Biochemist: The target is deoxyuridine 5'-triphosphate nucleotidohydrolase from Halolamina: MFRSGAEVAAAVDGADDDVVQPNGVDLTLDAVFEQTSPGYVGRDGKSVGERSEIAPHGDDPPIYRLEPGDYVVRYGERLAVPEDSVGFVLPRSTLLRNTCSLDTAVWDAGYEGRGEGLLQVGRAIEIEQGARIGQFVLADAEHEGTYDGEYQGEN

The starting nanobody, numbered sequentially along its chain, is: QVQLVESGGGLAKPGGSLRLSCVATGTISSENIVGWYRQAPGKDRELVAEIFSDGRIKYADSVKGRFTISRDDAKNAVYLQMSDLKSEDTAVYYCNIEVLQTDSDIGGYRTYWGQGTRVTVSS

All structures and binding outcomes here are computed, with no measurements behind them.

The first trial is I106G/Y109F, in CDR3. Binder I106 rests on target Y111. Binder Y109 hydrogen-bonds to target R51 and R74, lies against R74, R114 and E116, and makes backbone bonds with Y111 and R114. What happens to binding?

Structural biologist: It is predicted to suffer, so the starting design remains the current lead. G106 makes no lasting contact, and F109 keeps the backbone bonds but loses those to target R51 and R74. Losing either the isoleucine or the tyrosine hydroxyl could be responsible.

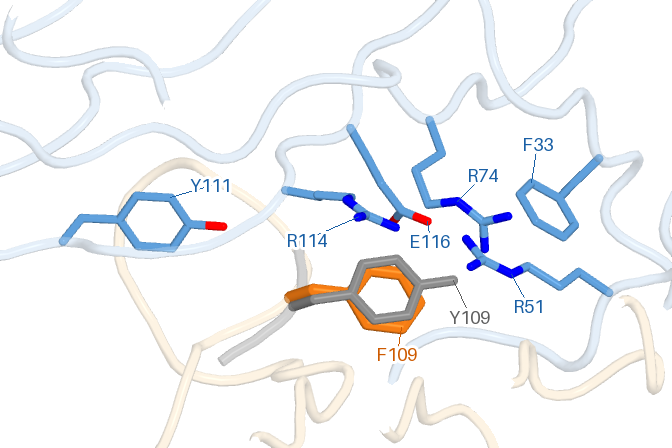
Y109F near target R51, R74, R114 and E116, with the old side chain gray, the new one orange and target residues blue. The close-ups each come from a single predicted structure, whose polar contacts are dashed; the text follows the consensus of the predictions, so the two can differ.

Biochemist: Y109R puts arginine in that same network. Does the binder stick better?

Structural biologist: No, predicted binding is far worse, and no reliable bound arrangement emerges. A positive charge is probably unwelcome among target R51, R74 and R114.

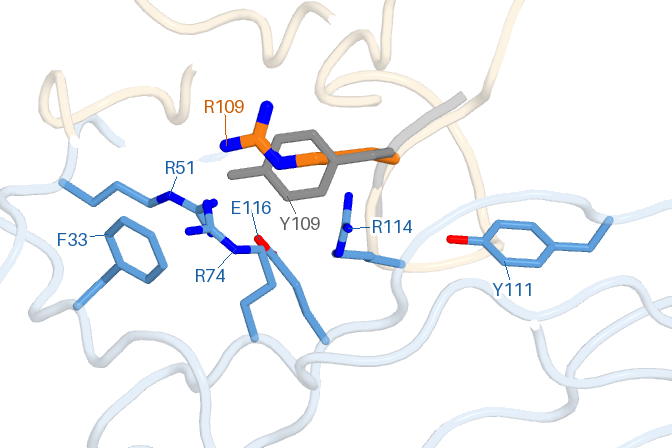
Y109R with target R51, R74, R114 and E116.

Biochemist: N96S shortens a CDR3 residue that only grazes target R78. Does it bind more or less avidly?

Structural biologist: About equally in the prediction, so N96 stays. The serine has no stable contact, and binder E98 loses its salt bridge to target R78, while binder W113 meets target E112. The asparagine seems to contribute little.

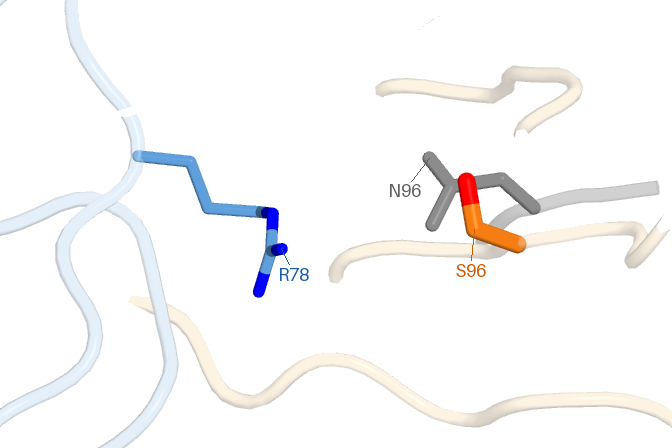
N96S beside target R78.

Biochemist: Binder I33, in CDR1, leans on target R74, and binder E98, in CDR3, forms salt bridges with target R78 and R114. Does I33Q/E98S make a weaker binder?

Structural biologist: Yes, a far weaker one is predicted, with no dependable placement on the target. Removing an acid from between two arginines is plausibly costly, but the lost hydrophobic side chain may matter too.

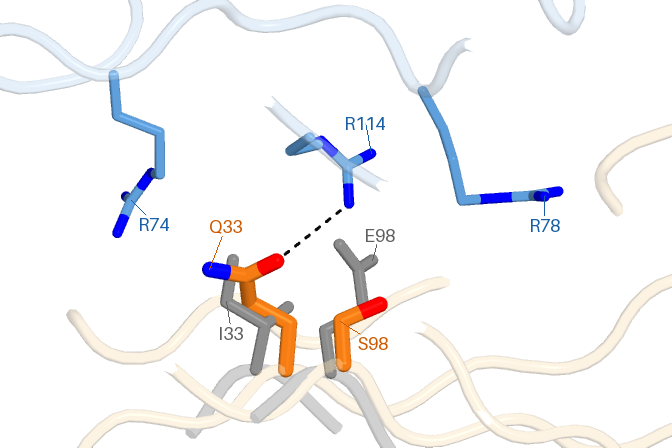
I33Q/E98S with target R74, R78 and R114.

Biochemist: D103N/Y109V changes a CDR3 aspartate that skims target K46, plus the tyrosine among the target's arginines. The effect on binding?

Structural biologist: A large predicted loss, leaving the complex too uncertain to read contacts from. Valine lacks tyrosine's reach and hydroxyl, a likely cause, although D103N may share the blame.

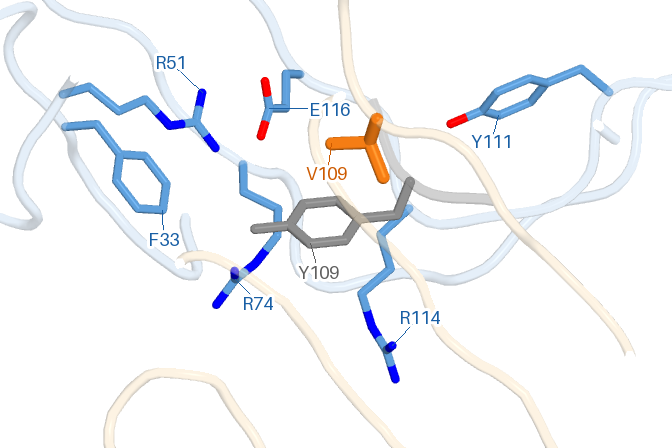
Y109V with target R51, R74, R114 and E116.

Biochemist: Binder T111, in CDR3, lightly touches target R78, E112 and G113. Does T111K improve the hold?

Structural biologist: No, modelled binding gets worse. The lysine lies against target R78, and binder Y37 loses its packing there. Repulsion between the positive charges is the likely reason.

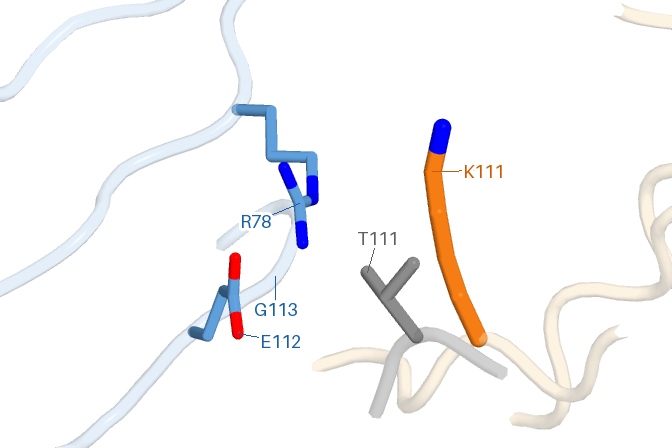
T111K near target R78, E112 and G113.

Biochemist: Binder G107, in CDR3, shares a backbone hydrogen bond with target E116. Is G107P more or less avid?

Structural biologist: More avid by prediction, and it becomes the current lead. Proline keeps that bond and settles against target W107 and Y111, while binder D105 and I106 gain contacts with target Y147. Its nonpolar ring probably covers aromatic surface that glycine leaves bare.

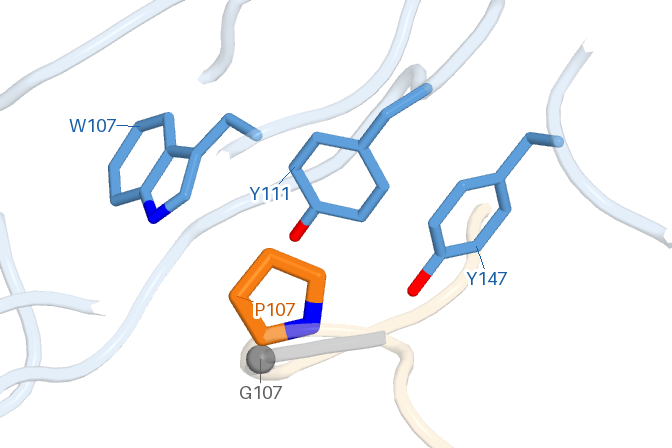
G107P with target W107, Y111 and Y147.

Biochemist: Binder S53, in CDR2, hydrogen-bonds to target E53 and R74. Binder T102, in CDR3, holds target V48 through packing and a backbone bond. Does adding S53E/T102M weaken binding?

Structural biologist: It is predicted to be equivalent, and neither mutation is kept. The new glutamate pairs with target R74 but approaches target E53, so attraction and repulsion may cancel. M102 still touches target V48, without the backbone bond.

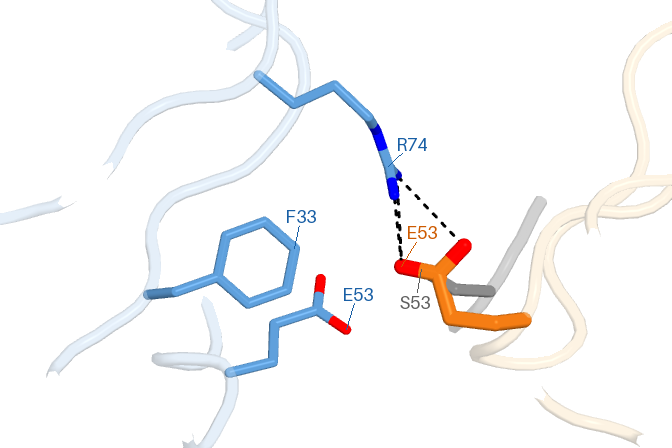
S53E near target F33, E53 and R74.

Biochemist: Binder E50, in CDR2, forms a salt bridge with target R114, and binder L100, in CDR3, sits against target R51. What does E50K/L100V do?

Structural biologist: It severely impairs predicted binding, and no trustworthy pose remains. Reversing the charge facing target R114 probably turns attraction into repulsion, though the shorter valine could also cost packing.

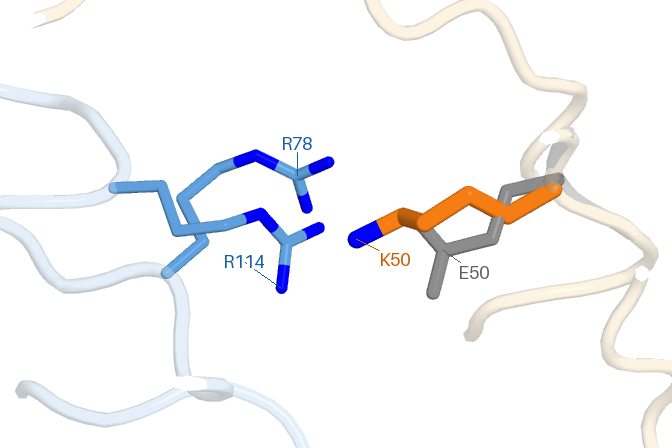
E50K, laid onto the earlier design's pose, with target R78 and R114.

Biochemist: P107V replaces the binder proline lying on target W107 and Y111. Does it stick better?

Structural biologist: No, computed binding stays roughly where it is, and proline is retained. Valine touches the same rings and keeps the backbone bond to target E116. That suggests nonpolar contact matters more here than proline's rigidity.

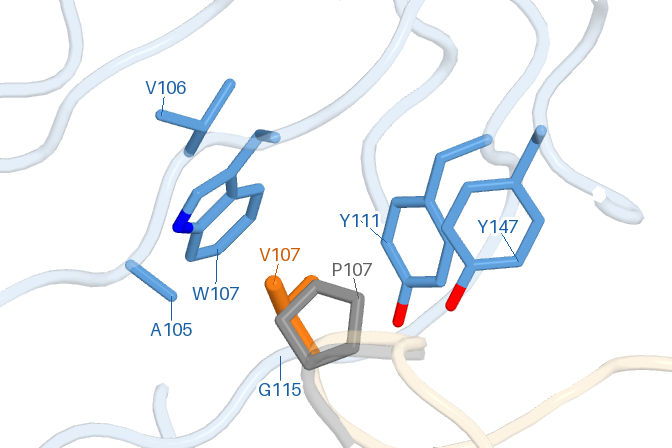
P107V with target W107, Y111 and Y147.

Biochemist: Y109R comes up again, now alongside P107, replacing the tyrosine bonded to target R51 and R74. More or less avid than the current lead?

Structural biologist: Far less avid, the prediction says. R109 keeps the backbone bonds and forms a salt bridge with target E116, but sits close to target R51 and R74. That bridge apparently cannot repay the repulsion and the lost ring packing.

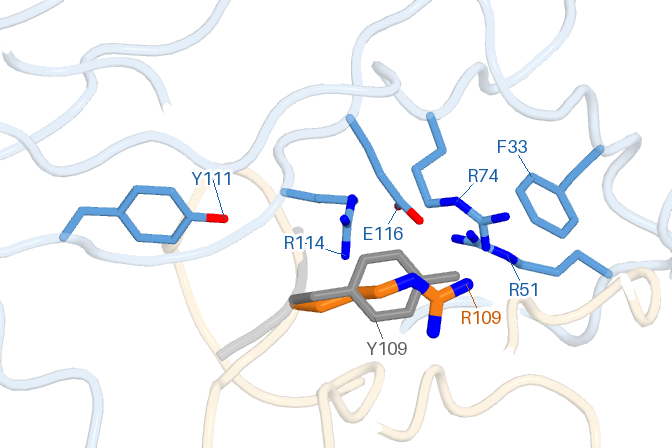
Y109R among target R51, R74, R114 and E116.

Biochemist: Binder I106 nestles against target Y111 and Y147, while binder G108 brushes target Y111 and R114 through E116. Is I106V/G108R a weaker binder?

Structural biologist: Yes, much weaker as modelled. Binder V106 leaves both tyrosines for target A105, and R108 lies on target W107 and Y111, bonding to the backbone of target V106. Binder Y37 loses target R78, and binder T102 loses its bond to target V48. The bulky arginine may displace the loop, but the two mutations cannot be separated.

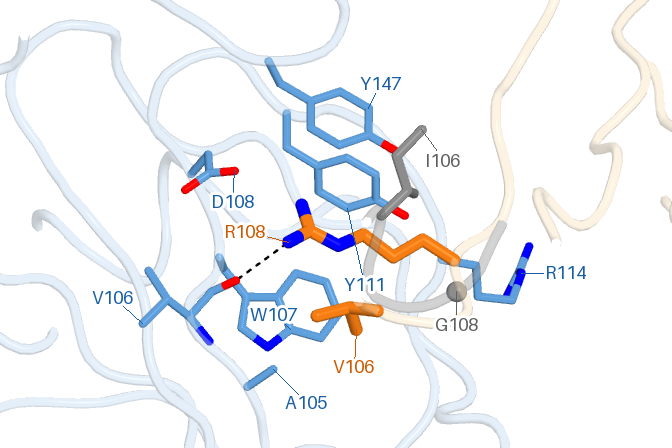
I106V/G108R with target A105, V106, W107, Y111 and Y147.

Biochemist: Binder F52, in CDR2, rests on target D30, and binder R110, in CDR3, hardly reaches target E112. Does F52L/R110N tighten binding?

Structural biologist: No, predicted binding is about the same, so neither is kept. L52 makes only glancing contact. N110 hydrogen-bonds to target Y147 and binder K58 pairs with target D30, perhaps offsetting lost hydrogen bonds such as those to target R78 and V48.

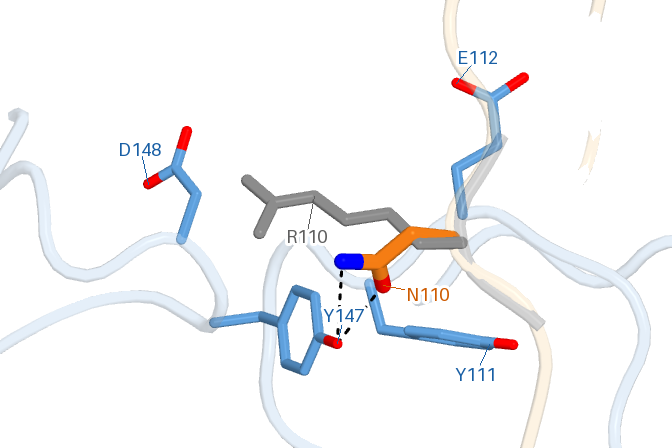
R110N near target Y111, E112, Y147 and D148.

Biochemist: T102P replaces the binder threonine whose backbone bonds to target V48. More avid or less?

Structural biologist: About equally avid in the model, and T102 stays. Proline, which has no amide hydrogen, loses the bond and scarcely meets target V48, so that contact looks dispensable.

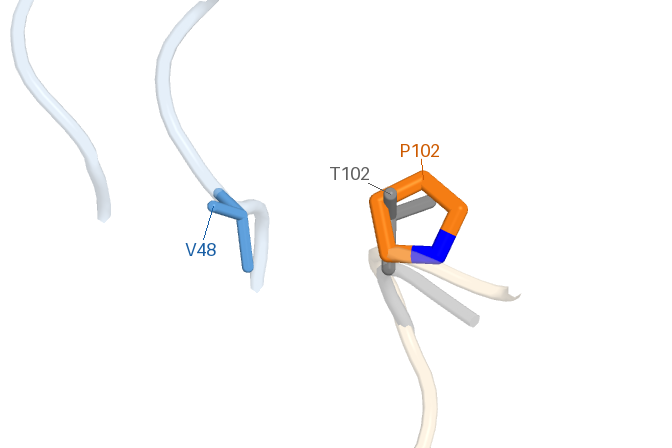
T102P beside target V48.

Biochemist: F52Q swaps the binder ring on target D30 for a polar amide. Does that weaken binding?

Structural biologist: Yes, it is expected to bind more weakly. Yet Q52 gains a hydrogen bond to target R74, and binder N96 gains one to target R78, so the contacts do not readily explain it. Since leucine is tolerated, this position may prefer a hydrophobic side chain.

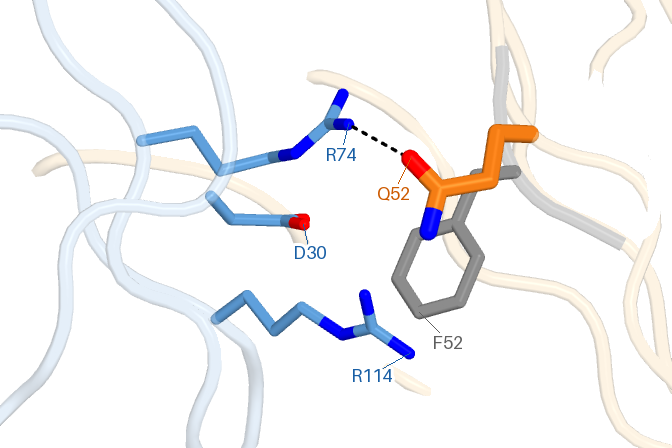
F52Q with target D30, R74 and R114.

Biochemist: S104Q lengthens a CDR3 residue at the fringe of target K46. And binding?

Structural biologist: No real effect is predicted, and the current lead stands. Glutamine also only grazes target K46, suggesting that this side chain is peripheral.

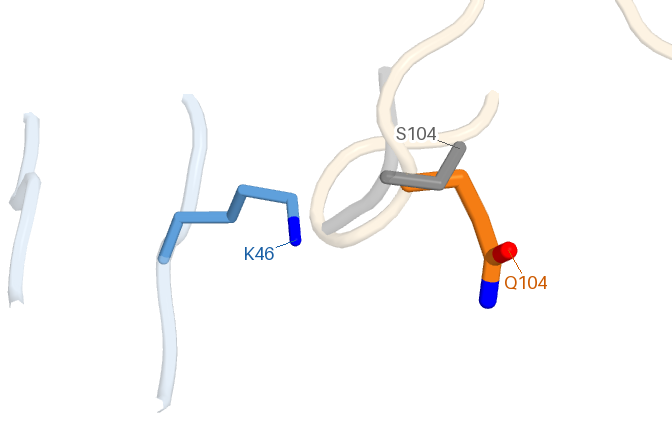
S104Q beside target K46.

Biochemist: Binder D54, in CDR2, sits near the like-charged target E53, and binder E98 bridges target R78 and R114. Does D54N/E98D stick better?

Structural biologist: Yes, predicted binding improves, and both join P107 in the current lead. N54 hydrogen-bonds to target E53, D98 keeps both salt bridges, and binder T111 gains a hydrogen bond to target R78. Relief of repulsion is a plausible reason, though the shorter acid may also help.

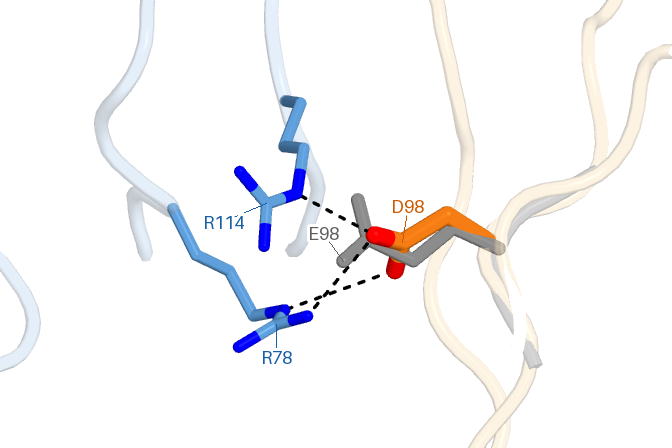
E98D with target R78 and R114.

Biochemist: Binder V34, in CDR1, has no persistent target contact, and binder D103 just brushes target K46 and S47. Is V34M/D103T more or less avid?

Structural biologist: More avid as computed, so both are carried forward. T103 now fits against target S47, while M34 still makes no steady contact. Binder E31 gains a salt bridge to target R51, and binder I33 and Y37 gain packing on target R114 and R78, respectively. Methionine might adjust CDR1 indirectly, but neither mutation can take the credit alone.

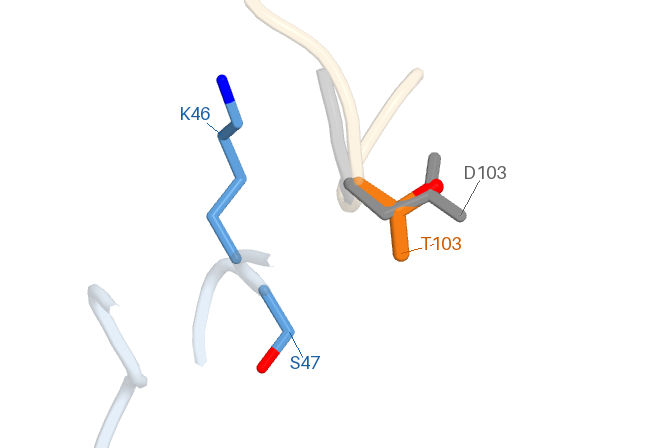
D103T near target K46 and S47.

Biochemist: Which design is best overall?

Structural biologist: The one carrying V34M/D54N/E98D/D103T/G107P, with a confidently modelled interface and far better predicted binding than the start: QVQLVESGGGLAKPGGSLRLSCVATGTISSENIMGWYRQAPGKDRELVAEIFSNGRIKYADSVKGRFTISRDDAKNAVYLQMSDLKSEDTAVYYCNIDVLQTTSDIPGYRTYWGQGTRVTVSS

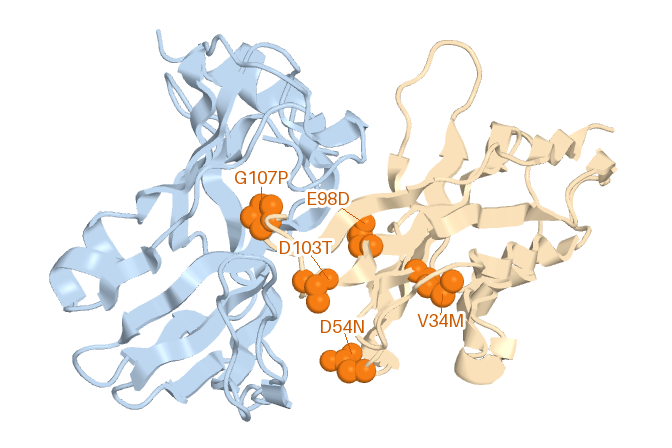
The final complex, with the target pale blue, the binder pale orange and side chains that differ from the start as orange spheres.

Biochemist: What does this target want from a binder?

Structural biologist: The predictions favor a binder that complements the target's arginines. That means tyrosine at binder 109, bonding to target R51 and R74, and acids at binder 50 and 98 facing target R114, with 98 also reaching R78. Binder I33 and framework Y37 add packing on these arginines. The evidence for the acids comes from paired mutations, so it is less direct.

They also favor nonpolar contact with target W107, Y111 and Y147, supplied by isoleucine at binder 106 and proline or valine at 107, with glycine retained at 108. Binder 52 seems to suit a hydrophobic residue. The best design has a neutral amide at 54, facing target E53, and threonine at 103, against target S47, though neither is tested alone. Binder 96, 102 and 104 tolerate the substitutions tried.

The predictions argue against positive charges beside the target's arginines, at binder 109, 111 and probably 50, against losing the ring at 109, and possibly against bulk at 108. A new hydrogen bond or salt bridge alone does not guarantee better predicted binding.